Mutating a minibinder against a bacterial short subunit dehydrogenase

Target sequence: MTQAALPILRAQGHGHIIQLSSVLGVWSLPTLGIYNATKFAVEGLSEALASEVKDFGIHVTLIEPNGYKTEFGGSSAVFGDQLDVYNPLKESLTKIEGLGPDDYGTPEATVPAILTLIDSENPPLRLFLGKLGYVKTERVYGEKLQQWKEWKDVSEAAHG

Starting binder: MEKFTEEEIQLIAGIVVAFAMRGYKPVVIMDFDKEITDEDREYLRDVLREYGLDPSLKVLSLN

Every structure and outcome here comes from a computer model's prediction, and nothing was measured in a lab.

Problem: In the binder's first helix, E7 rests against target T70, while R22 touches target L115 and I118 and forms a salt bridge with D119. What do E7K and R22Q do together?

Solution: Predicted affinity decreases sharply, and the model cannot place the binder reliably. Losing the salt bridge or reversing the charge at position 7 could be responsible. The starting design remains the incumbent, the best so far.

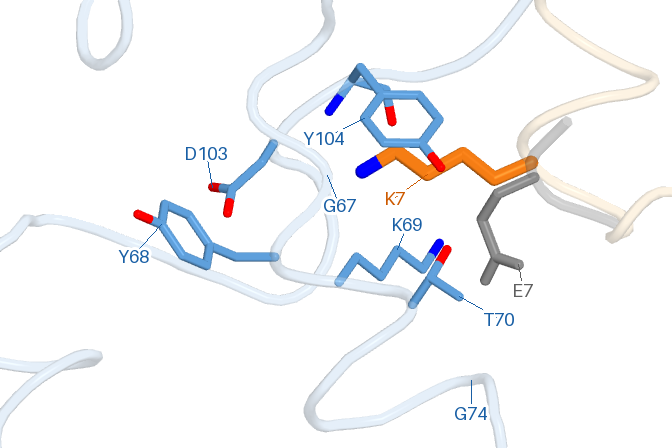
E7K laid onto the earlier design's pose near target Y68, K69 and T70, with the old side chain gray, the new one orange and target residues blue. Each close-up shows one of several predicted models, with close polar atoms joined by dashes; some don't hold up in repeat predictions, and the text doesn't count them.

Problem: V28, in the binder's first strand, only grazes target I18. How does V28T fare?

Solution: Predicted affinity increases, and this candidate becomes the incumbent. T28 makes a backbone hydrogen bond with target H16, while binder R22 keeps its salt bridge to D119 with less close packing. Threonine retains valine's strand-friendly branched shape and adds polarity, which may help the two strands pair.

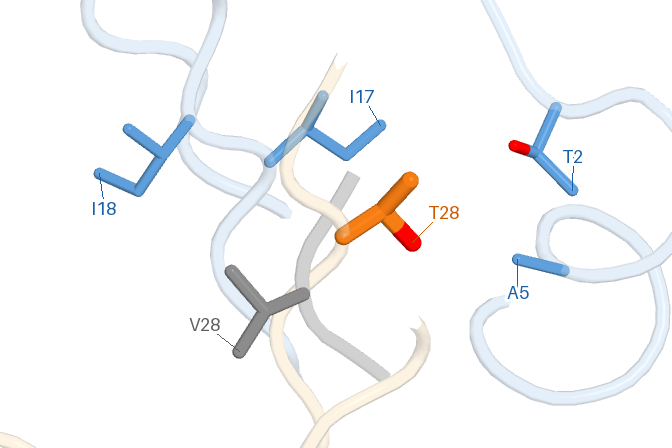
V28T with target T2, A5, I17 and I18.

Problem: Binder L11, in the first helix, lies against target P65. What happens with L11E?

Solution: Predicted affinity is essentially unchanged, so the incumbent stays. E11 still touches P65 and adds a hydrogen bond to target T110. That bond may just repay the cost of bringing a charge into the interface.

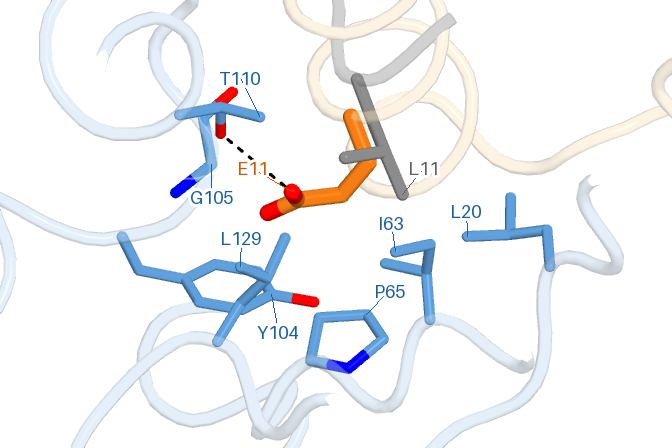
L11E with target L20, P65 and T110.

Problem: Along the same helix, binder I15 contacts target I114, and binder M21 contacts target L115. What follows from I15L with M21A?

Solution: There is a large decrease in predicted affinity, with no trustworthy binding arrangement, and the pair is dropped. Leucine branches differently from isoleucine, and alanine lacks methionine's reach. Either mutation could spoil the fit to these hydrophobic residues.

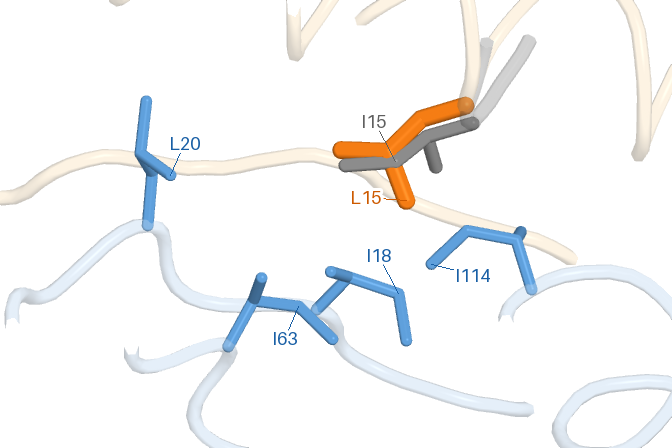
I15L with target I18, L20, I63 and I114.

Problem: E2 sits in the binder's opening loop and makes no lasting contact with the target. Does E2F matter?

Solution: Predicted affinity holds steady, and the mutation is not kept. F2 finds no partner either, which probably explains the indifference. The binder moves, bringing its E7 and L11 against target Y68, without a net benefit.

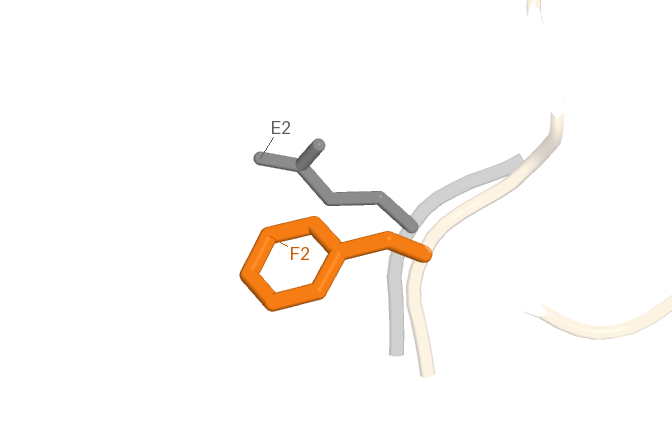
E2F, with the old binder laid onto the new pose and no target residue close enough to draw.

Problem: Binder A18, in the first helix, nestles against target I114 and L115. What is the effect of A18M?

Solution: Predicted affinity decreases steeply, leaving the incumbent in place. M18 reaches target V111 as well, but the binder repositions. Despite new contacts elsewhere, its L11, V17 and M21 lose target P65, V111 and L115, respectively. A long side chain here probably props the helix away from the surface.

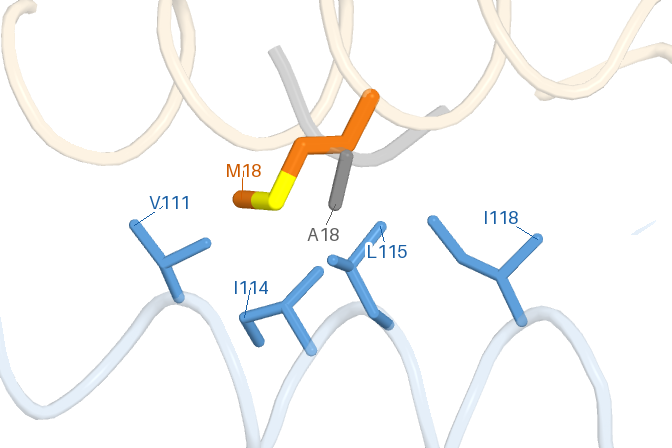
A18M with target V111, I114, L115 and I118.

Problem: K25, in the loop after the binder's first helix, has no consistent target partner. What does K25G bring?

Solution: The candidate is level with the incumbent in predicted affinity and is set aside. G25 also stays clear of the target, although the binder resettles with its E7 against target Y68. The lysine side chain appears dispensable.

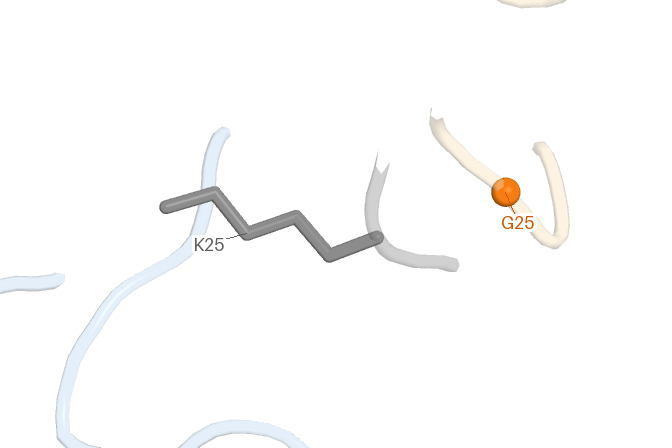
K25G, with the old binder laid onto the new pose and no target residue within drawing range.

Problem: Take binder A18, against target I114 and L115, and binder K25, which touches nothing consistently. How does A18M behave alongside K25Y?

Solution: A large decrease in predicted affinity rules out this candidate. Y25 finds no stable partner, M18 again reaches target V111, and binder V17 and M21 again lose their contacts. Since A18M alone behaves similarly, it is the likely cause.

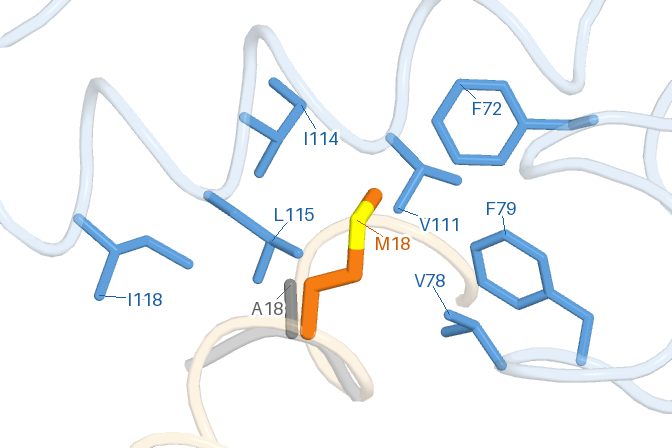
A18M near target V111, I114 and L115, with the old binder laid onto the new pose.

Problem: In the incumbent, D31 follows the binder's first strand and only brushes target L20. What comes of D31S?

Solution: Predicted affinity hardly moves, and D31 stays. S31 skims target Q19, and as the binder adjusts, its F32 meets Q19 and its D33 meets target T38. The acidic side chain seems to contribute little here.

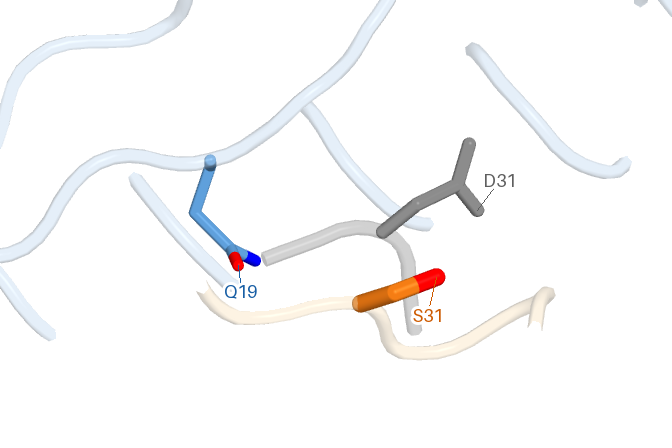
D31S beside target Q19, with the old binder laid onto the new pose.

Problem: Binder A18 touches target I114 and L115, while binder R22 touches L115 and I118 and pairs with D119. What about A18Y with R22V?

Solution: Predicted affinity decreases dramatically, no dependable complex emerges, and neither mutation is kept. Tyrosine may crowd the helix as methionine seems to, while valine cannot form the salt bridge and suits helices poorly. Their separate costs are unknown.

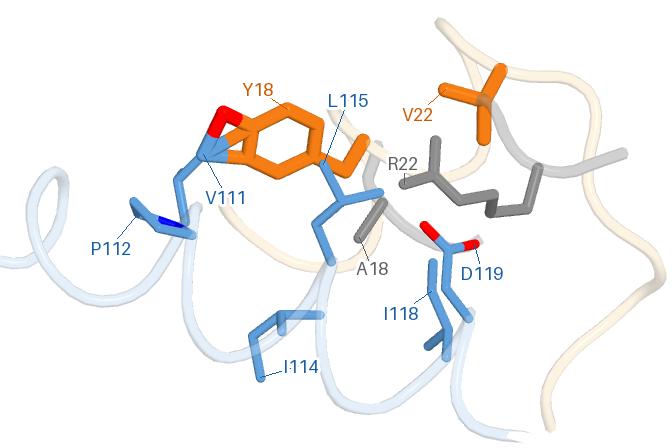
A18Y and R22V with target V111, I114, L115, I118 and D119.

Problem: Binder L11 contacts target P65, and binder T28 hydrogen bonds through its backbone to target H16. How do L11W and T28L compare with the incumbent?

Solution: Predicted affinity decreases, so the incumbent holds. W11 touches target L20, I114 and L129 and hydrogen bonds to T110, while L28 pairs with the backbone of target I18. The binder moves, and its V17 and A18 lose their grip on the target helix. Tryptophan may act as a wedge, though giving up T28 could also contribute.

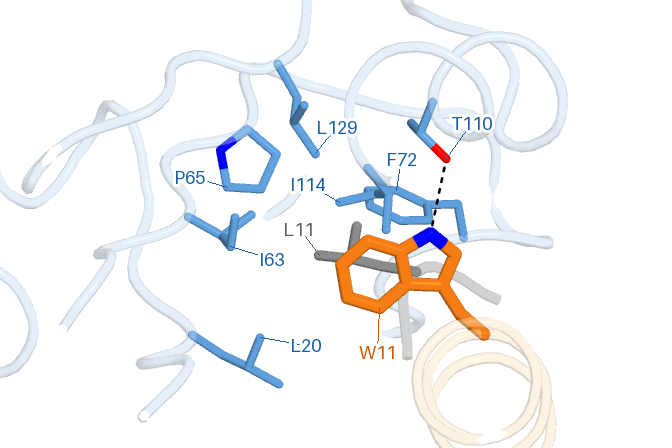
L11W with target L20, P65, T110, I114 and L129.

Problem: G14, in the binder's first helix, is only just within reach of target T110 and V111, and binder D31 grazes target L20. What results from G14M with D31G?

Solution: This pair increases predicted affinity and becomes the incumbent. M14 lies across target P107, E108 and V111, while G31 merely skims target Q19. Binder V17 gives up V111, and binder E7 gains a hydrogen bond to the backbone of target Y68. Methionine plausibly fills empty space and steadies the helix better than glycine, but neither mutation is tested alone.

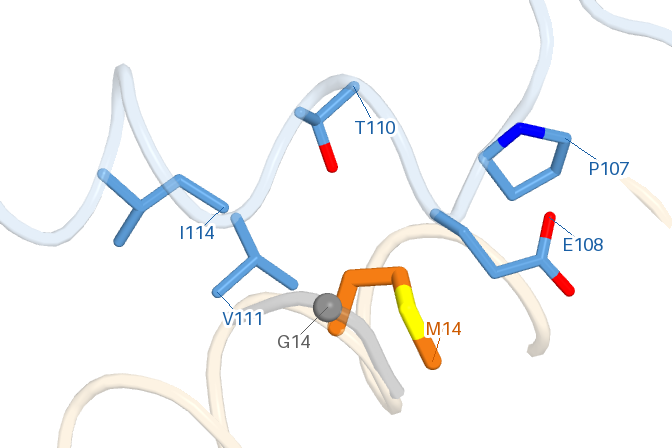
G14M with target P107, E108, T110 and V111.

Problem: Q10, in the binder's first helix, touches target T70 and E71 and hydrogen bonds to the backbone of E71. What does Q10E change?

Solution: Predicted affinity stays about the same, and Q10 is retained. E10 leaves that loop and rests against target P107. Either the original hydrogen bond is worth little or the new contact compensates.

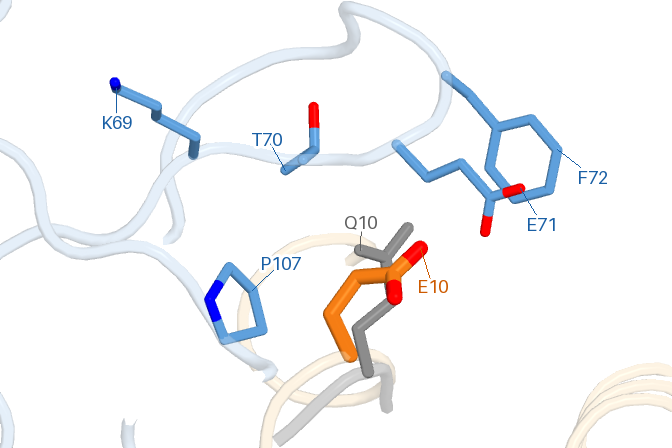
Q10E with target T70, E71, F72 and P107.

Problem: Binder E8, in the first helix, touches target L20, hydrogen bonds to Y35 and forms a salt bridge with K39. Binder F32, in a loop, sits against target V42 and L45. How do E8R and F32R fare?

Solution: A decrease in predicted affinity keeps the incumbent ahead. R8 hydrogen bonds to the backbone of target L20 and S21 but puts a positive charge near K39. R32 holds no lasting contact. Charge repulsion and the lost hydrophobic contacts are both plausible causes.

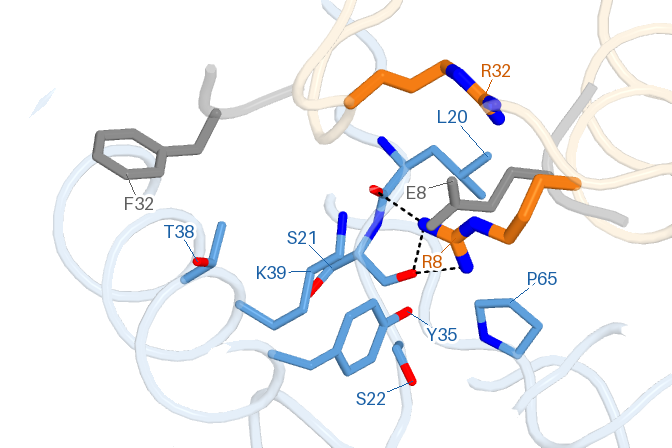
E8R and F32R with target L20, S21, Y35, T38 and K39.

Problem: Binder K34, in a loop, lies near the likewise positive target K39. Y43, in the binder's second helix, just brushes target E71. What happens with K34F and Y43N?

Solution: Predicted affinity decreases by a wide margin, and both mutations are discarded. Neither new residue engages the target. Binder F19 and L62 lose target H16 and L6, while binder Y51 gains a hydrogen bond to target E108. These contacts do not explain so large a drop, though an effect on the binder's own fold is possible.

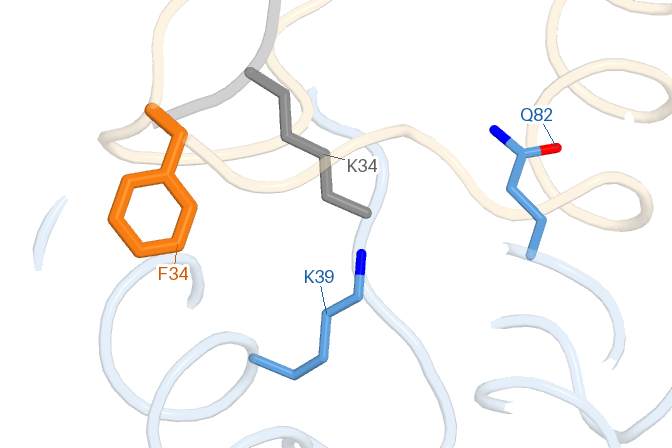
K34F with target K39 and Q82.

Problem: P26, in the binder's first strand, lightly touches target Q12, and L62, in its second strand, rests on target L6. What do P26N and L62I do?

Solution: Predicted affinity increases, making this candidate the incumbent. N26 has no regular target partner, I62 contacts target A5 and I17, and binder M30 gains target L49. Binder F4 and F19 lose target L20 and H16. Isoleucine suits strands, and replacing proline may relax the backbone, so either could account for the gain.

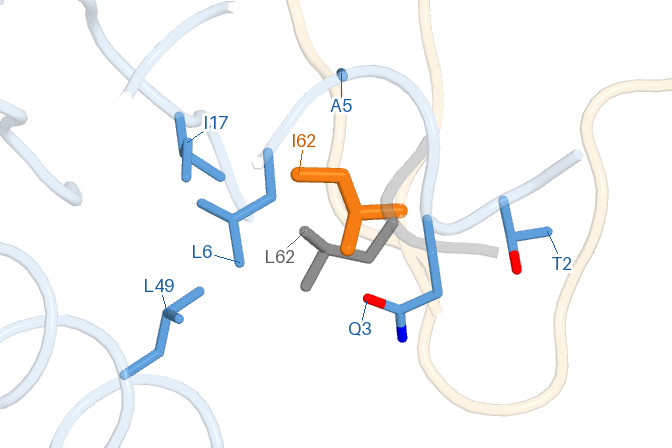
L62I with target A5, L6, I17 and L49.

That candidate is the overall best, carrying G14M, P26N, V28T, D31G and L62I. Its modelled interface is confident, and its predicted affinity is far above that of the starting design.

Final binder: MEKFTEEEIQLIAMIVVAFAMRGYKNVTIMGFDKEITDEDREYLRDVLREYGLDPSLKVLSIN

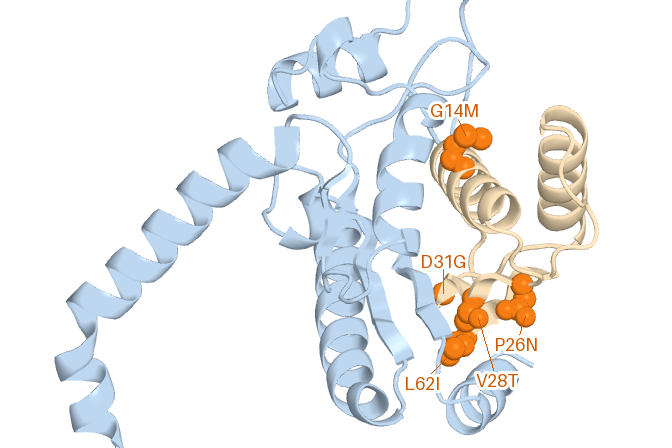
The whole final complex, with the target pale blue, the binder pale orange and side chains that differ from the start as orange spheres.

For this target, the predictions favor a closely fitted hydrophobic helix beside a paired strand. On the binder's helix, they favor methionine at 14 against target P107 and V111, and a small alanine at 18 against target I114 and L115. Binder I15, F19 and M21 complete that face, covering target I18, I114, L115 and I118.

On the strand, the predictions favor threonine at 28. In the final model, binder T28 and M30 pair with the backbone of target I18. Nearby, hydrophobic M30, F32 and I62 of the binder cover target I17, V42, L45 and L49. At the edges, the favored designs keep binder E7 against target Y68, an acid at 8 for target K39 and an arginine at 22 for target D119, although these were only ever changed alongside other mutations.

The clearest thing to avoid is bulk at binder position 18. The predictions also caution against disturbing I15 and M21 together, breaking the salt bridges, or putting a charge in place of F32. Binder positions 2, 10, 25 and 31 tolerate the single mutations tried, and position 11 accepts glutamate, but none of those mutations improves predicted affinity by itself.